The target was an S-protein homolog from Prunus: MRGSTVLLLLVLGFIGQKSSCIDIFPGKKHFVRIVNQLEKEQLDYHCRSADDDLGLRSLLPNGEWEFGFRNDFLKTHWDCDFWYANYSAHFRAFDLDDDFLEKCGGAHCIWAAREDGISLFSITENEWYIELGWTENKPHF

The starting binder was a nanobody, numbered here sequentially along its chain: EVQLVESGGGLVQTGDSLRLSCAASGSTFANMRNAWFRQAPGKQRELVARVGSSGRTYYADFAKVRFTISRDTAKQTVYLQMSSLRPEDTAVYYCAVYIGRDAYWGQGTQVTVSS

The predicted pose of the binder on its target:
Amino acid sequence: MRGSTVLLLLVLGFIGQKSSCIDIFPGKKHFVRIVNQLEKEQLDYHCRSADDDLGLRSLLPNGEWEFGFRNDFLKTHWDCDFWYANYSAHFRAFDLDDDFLEKCGGAHCIWAAREDGISLFSITENEWYIELGWTENKPHF
Amino acid sequence: EVQLVESGGGLVQTGDSLRLSCAASGSTFANMRNAWFRQAPGKQRELVARVGSSGRTYYADFAKVRFTISRDTAKQTVYLQMSSLRPEDTAVYYCAVYIGRDAYWGQGTQVTVSS
């Protein structure tokens, strides 16, 4: 498995600079975590950004996988596709947007696949919230 | 047990406003986490807006400017005020309450926006 190679910008601070400290600090590291909470089914998933494609991946029930990245000079988005059985879903798993970041409630955006939908964990509230449902992809017979 | 009944849907024209209501029975909204979802035919059910246990709200991107979730605790009712409606807002709108890790749904109310 390839380790995360999301481009990390190391911003060396300039000693003595009088600008705001926020202006010289590197971007915060963020994470997306995928958790398979399906009772018996494998979850297949595929997450992509503008710059990175993490490839098709699978998790057995209770499995989880996490990747990290920094939000730097571009507005970073991660979009994910999930599948199990004949169900699928497409959703924004991460967005560099204050309201989205507040929804995650911390550095980790933690997504769970369950039979009733896809849930996001709010770290600050310590609560799960279903964010979207599945699309059923019925056979054409 | 919680039962939810949505109302206020209907057929409207592009640019119109609607106010959806969701009345609870069988329990109280006093500590509630509430949401509105929508689902168009052949599409996944998606969050429109929610209010968490702290009273903090979240809106989907398509809703941030045009929609407002609110509650009337005395009436045990949650509202979705929708303005500047567009044909792509056509969907069944569902009220939900979060209890533990689960969501509980009403039957839904149809909103249809004609061009």

Every structure and effect described below rests on computation rather than measurement.

## R33G and R50M

Two binder arginines were replaced together. Arg33 in CDR1 had lain against target Glu127 and Tyr129, forming a salt bridge with the glutamate, while Arg50 in CDR2 had touched Tyr129 and paired with Glu131. Of the two designs, the starting one was predicted to be by far the better binder, and it remained the reference, the best design so far. The variant could not be placed reliably on the target. Losing two positive charges opposite an acidic surface was a plausible cause, though their effects could not be separated.

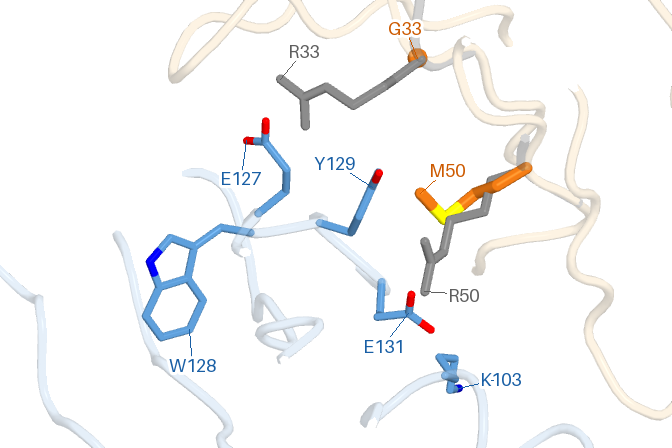
R33G and R50M, overlaid on the reference pose, with old side chains in gray, new ones in orange and target Lys103, Glu127, Trp128, Tyr129 and Glu131 in blue. In every panel, a dashed line is a polar contact in that particular model; the text goes by what most predictions agree on, which may be fewer bonds.

## R33N and G52L

Binder Arg33, the partner of target Glu127, became asparagine, and Gly52 in CDR2, which had grazed target Glu125 and Tyr129, became leucine. According to the model, the pair likely diminished binding greatly. No dependable binding geometry emerged. Asparagine could not supply a salt bridge, and leucine may have crowded its neighbors.

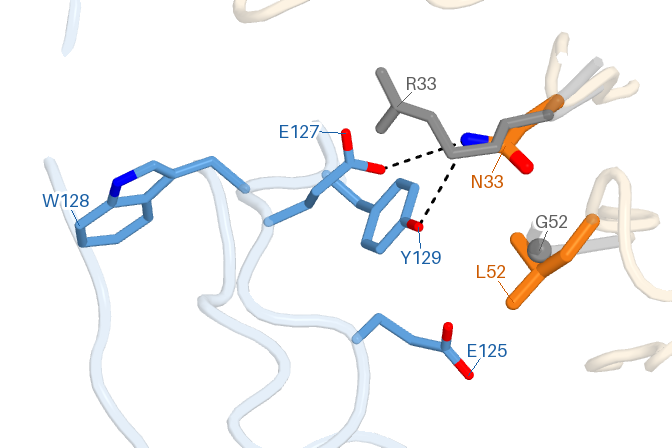
R33N and G52L beside target Glu125, Glu127, Trp128 and Tyr129.

## G52D and Y98F

Aspartate replaced binder Gly52, near target Glu125, and phenylalanine replaced Tyr98 in CDR3, which had rested on target Tyr129 and Ile130 and hydrogen-bonded to the Ile130 backbone. Against the reference, this variant was predicted to bind more weakly.

Phe98 kept the packing but lacked the hydrogen bond, and Asp52 pressed a negative charge against target Glu125. The binder's CDR3 also lost contacts with target Trp128 and Arg114. Repulsion, the missing hydroxyl or both may have been responsible.

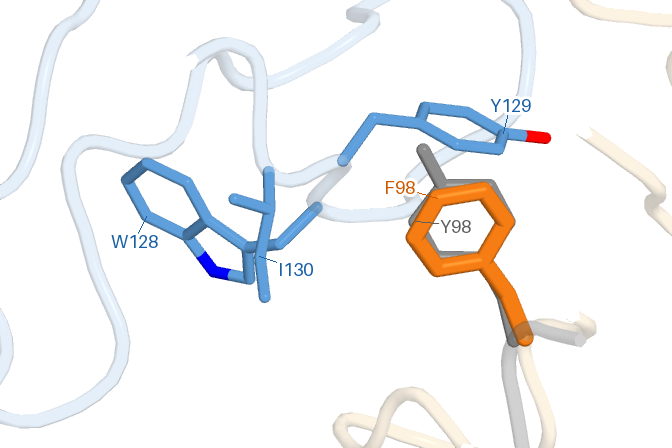
Y98F beside target Trp128, Tyr129 and Ile130.

## Y58F and D102S

Binder Tyr58 in CDR2 had touched and hydrogen-bonded to target Lys103. Binder Asp102 in CDR3 had paired with target Arg114 while lying near the like-charged Asp116. With phenylalanine and serine in their respective places, the variant bound better in the prediction and became the reference.

Phe58 lay against target Glu102 and Lys103, binder Arg50 also reached Lys103, and Ser102 only brushed the surface. Relief of repulsion or broader packing may have outweighed the lost polar bonds, but neither substitution was tested alone.

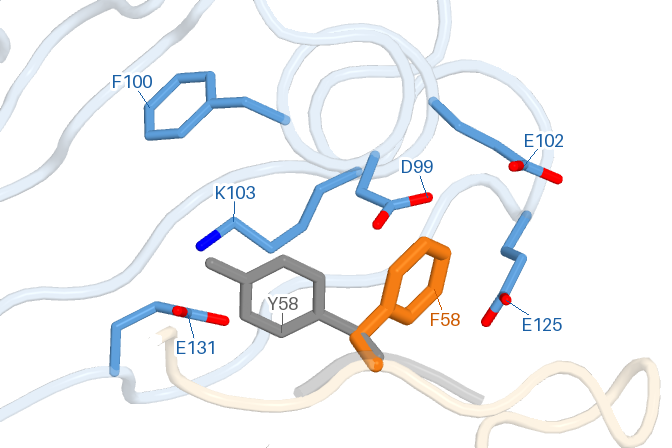
Y58F among target residues including Asp99, Glu102 and Lys103.

## S102I

The binder's new Ser102 had made glancing contact with target Arg114, Asp116 and Ile130. Once isoleucine was introduced, the nanobody became a weaker binder in the model, so serine stayed. Ile102 found no lasting partner, binder Arg33 lost a hydrogen bond to the target Trp128 backbone, and binder Arg50 left Lys103. A branched hydrocarbon probably suited this largely charged patch poorly.

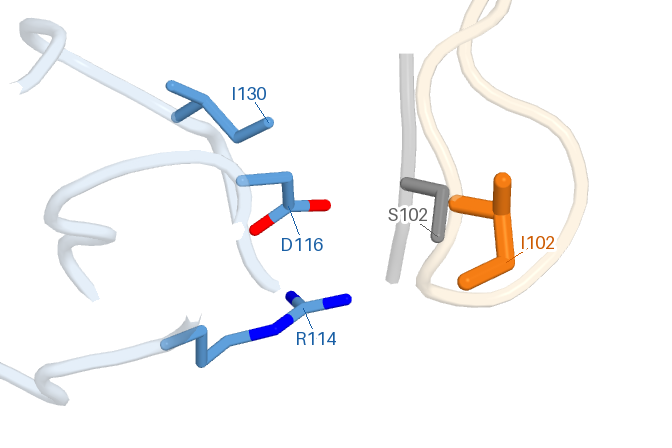
S102I beside target Arg114, Asp116 and Ile130.

## G52S and S53R

In CDR2, Gly52 became serine and Ser53 became arginine. The glycine had skimmed target Glu125 and Tyr129, while Ser53 had hydrogen-bonded to both through its backbone and to Glu125 through its side chain. Predicted binding after the substitutions was improved, and both were carried forward.

Arg53 exchanged those hydrogen bonds for a salt bridge with target Glu127, Ser52 remained in light contact, and binder Arg56 ceased to lean on target Glu102. The added ion pair was a reasonable explanation, although it was not isolated.

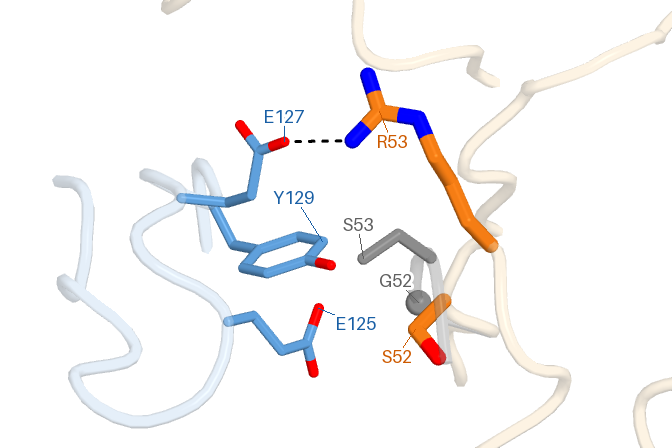
G52S and S53R beside target Glu125, Glu127 and Tyr129.

## R33K

Lysine replaced binder Arg33, which had contacted target Glu127 and Tyr129 and hydrogen-bonded to the Trp128 backbone. Between reference and variant, the better predicted binder was the reference. Lys33 preserved the packing and the Glu127 salt bridge but not the backbone bond, and a hydrogen bond from binder Ser102 to target Asp116 also disappeared. Charge alone seemed insufficient, perhaps because arginine's broad guanidinium group can serve several acceptors at once.

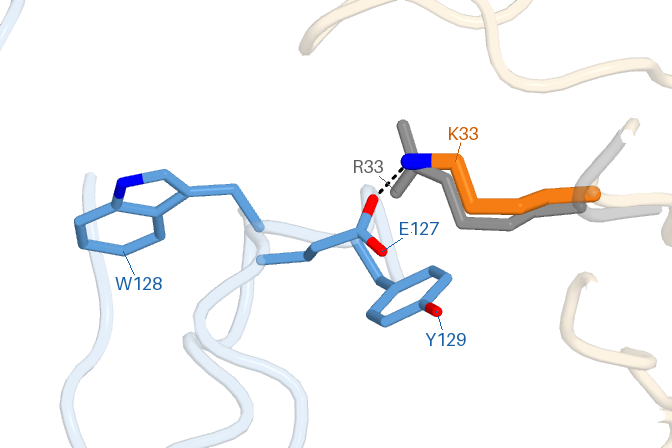
R33K beside target Glu127, Trp128 and Tyr129.

## R33M

The same arginine, spanning target Glu127 to Tyr129, was changed to methionine. The calculation indicated that this likely weakened binding severely, and the variant was set aside. The model settled on no convincing complex. Methionine offered length without charge or hydrogen-bond donors, which suggested that arginine's polar tip was central to recognition.

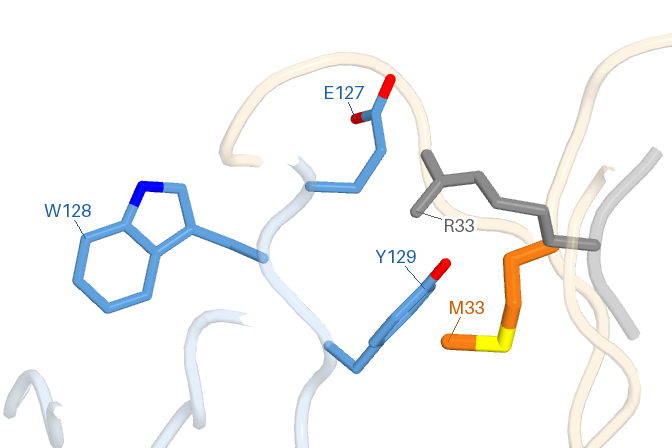
R33M beside target Glu127, Trp128 and Tyr129.

## S54D

Ser54 in CDR2, which had no persistent contact with the target, became aspartate. Compared with the reference, the variant was computed to bind more tightly, and it became the new reference. Asp54 likewise had no steady partner on the target, but binder Arg50 gained a salt bridge and Ser52 a hydrogen bond, both with target Glu125. The benefit was probably indirect, perhaps through a better-arranged loop.

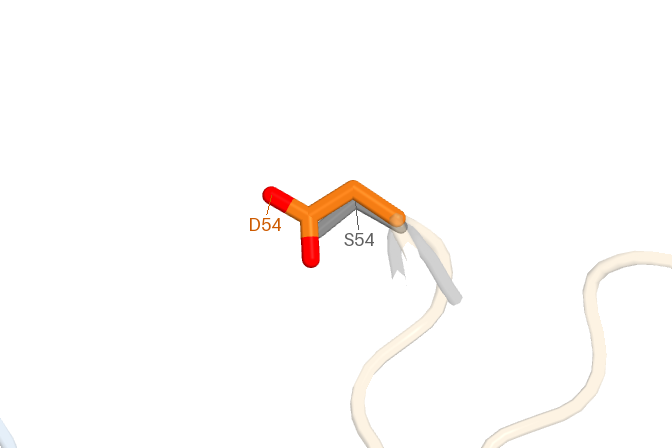
S54D, with no target residue near enough to be drawn.

## T28N

Asparagine replaced Thr28, a CDR1 residue without a stable target contact. The variant was expected to bind about as well as the reference and was not retained. Asn28 also stayed clear of the interface, which probably explained the tolerance.

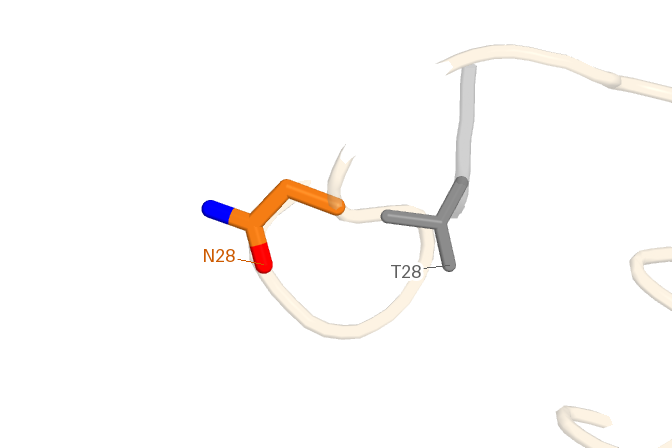
T28N, with no target residue near enough to be drawn.

## R56K

Arg56 in CDR2 had formed salt bridges with target Glu102 and Glu125. With lysine introduced, the nanobody was modelled as neither a tighter nor a weaker binder, and arginine was kept. Lys56 paired only with Glu102, against which it also packed. The second bridge may have been dispensable because binder Arg50 and Ser52 already engaged Glu125.

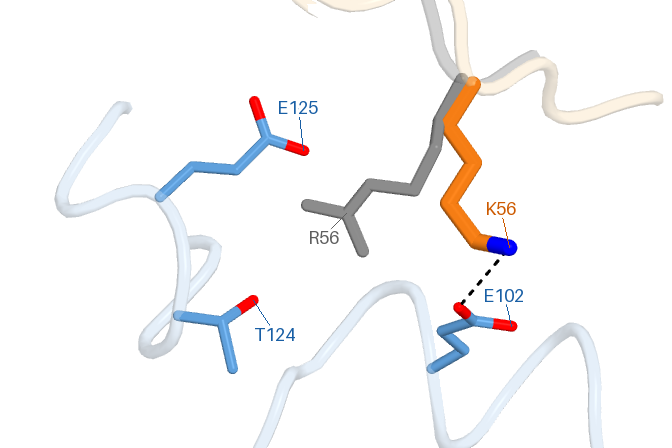
R56K beside target Glu102, Thr124 and Glu125.

## S52W and R101E

Binder Ser52, hydrogen-bonded to target Glu125, became tryptophan. Glutamate replaced Arg101 in CDR3, which had bonded to target Gln37 and rested on Trp128, close to the like-charged Arg114. Computed binding after these substitutions was sharply reduced, and the reference stood.

Glu101 gained a salt bridge with target Arg114 but lost Gln37. Trp52 lay against target Lys103, Glu125 and Tyr129, yet Glu125 lost its bonds to binder positions 50 and 52 and now lay near binder Asp54. Binder Ser102 also lost its hydrogen bond. The bulky ring may have disrupted the CDR2 network, although R101E could have shared the blame.

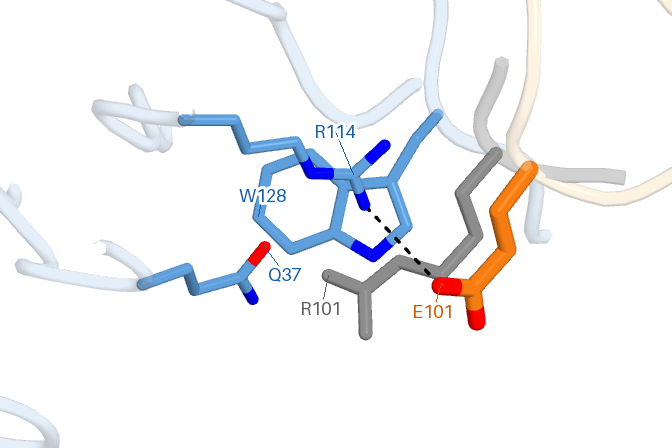
R101E beside target Gln37, Arg114 and Trp128.

## R33K with Asp54 present

Lysine again replaced binder Arg33, which still contacted target Glu127, Trp128 and Tyr129. Of the two designs, the model favored the reference. As before, the salt bridge and packing survived, while the hydrogen bonds to the target's Trp128 backbone and Asp116 did not. The added CDR2 contacts apparently did not remove the preference for arginine.

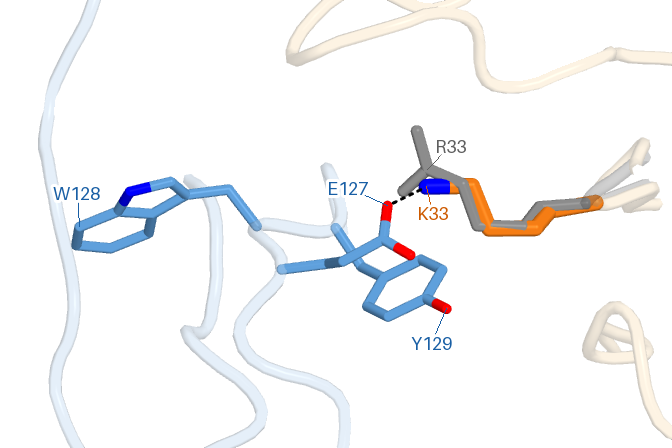
R33K beside target Glu127, Trp128 and Tyr129.

## A103F

Ala103 in CDR3, in marginal contact with target Ile130, was enlarged to phenylalanine. By the model's account, this likely caused a large loss of binding, so alanine stayed. Phe103 did settle against Ile130, but binder Arg50 and Ser52 lost their bonds to target Glu125. The ring may have shifted the whole binder, making a local contact at the expense of CDR2.

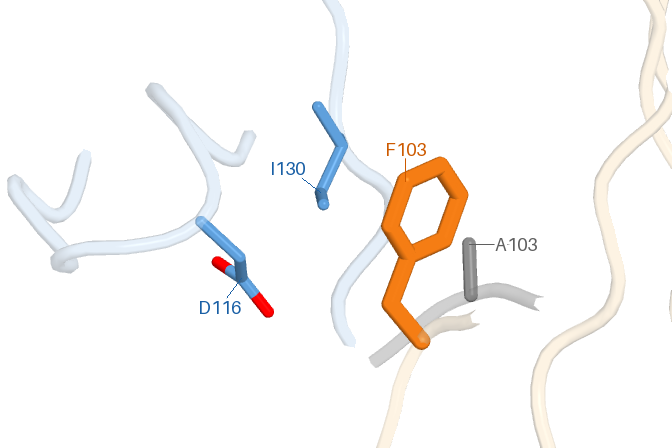
A103F beside target Asp116 and Ile130.

## R33H and R50M

Binder Arg33 and Arg50, both resting on target Tyr129 and paired with Glu127 and Glu125 respectively, became histidine and methionine. Set against the reference, the variant was predicted to bind far more weakly and was dropped. Its position on the target was too uncertain to assign contacts. Histidine is short and mostly neutral, and methionine is uncharged, so the loss of both salt bridges was a likely cause.

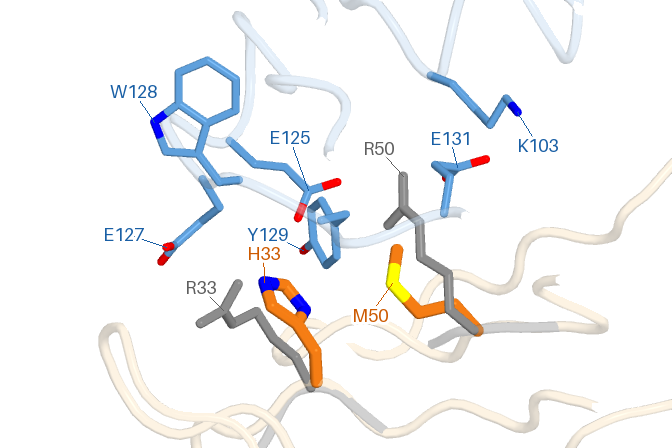
R33H and R50M, overlaid on the reference pose, among target residues including Glu125, Glu127 and Tyr129.

## What the predictions favored

The best design carried G52S, S53R, S54D, Y58F and D102S. Its interface was modelled with confidence, and it was predicted to bind far better than the starting nanobody.

Its sequence was: EVQLVESGGGLVQTGDSLRLSCAASGSTFANMRNAWFRQAPGKQRELVARVSRDGRTFYADFAKVRFTISRDTAKQTVYLQMSSLRPEDTAVYYCAVYIGRSAYWGQGTQVTVSS

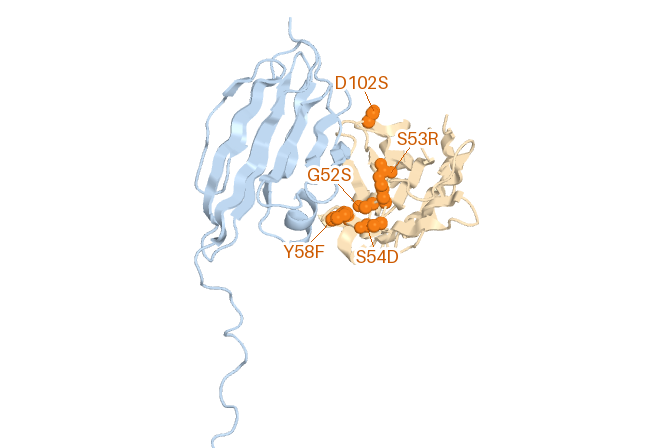
The whole final complex, with the target in pale blue, the binder in pale orange and side chains that differ from the start as orange spheres.

The predictions favored positive side chains facing target Glu102, Glu125 and Glu127. The clearest preference was for arginine at binder position 33, where it combined a salt bridge, packing and a bond to the target backbone. Binder Arg50, Arg53 and Arg56 completed the charged face, with lysine an equal alternative at 56. A small serine at 52 fitted this network, and aspartate at 54 appeared to support it indirectly.

The favored binder also had aromatic rings at 58 and 98, Arg101 against target Trp128, and a small polar residue at 102. Its framework contacts persisted untested: Phe37, Arg45 and Leu47 along target Ile130 to Gly133, and Lys64 with target Asp97 and Asp99.

The predictions argued against removing the charge at binder position 33 and against large hydrophobic residues at 102 or 103. Less certainly, since these came only in paired substitutions, they disfavored bulk or negative charge at 52 and loss of the charge at 50.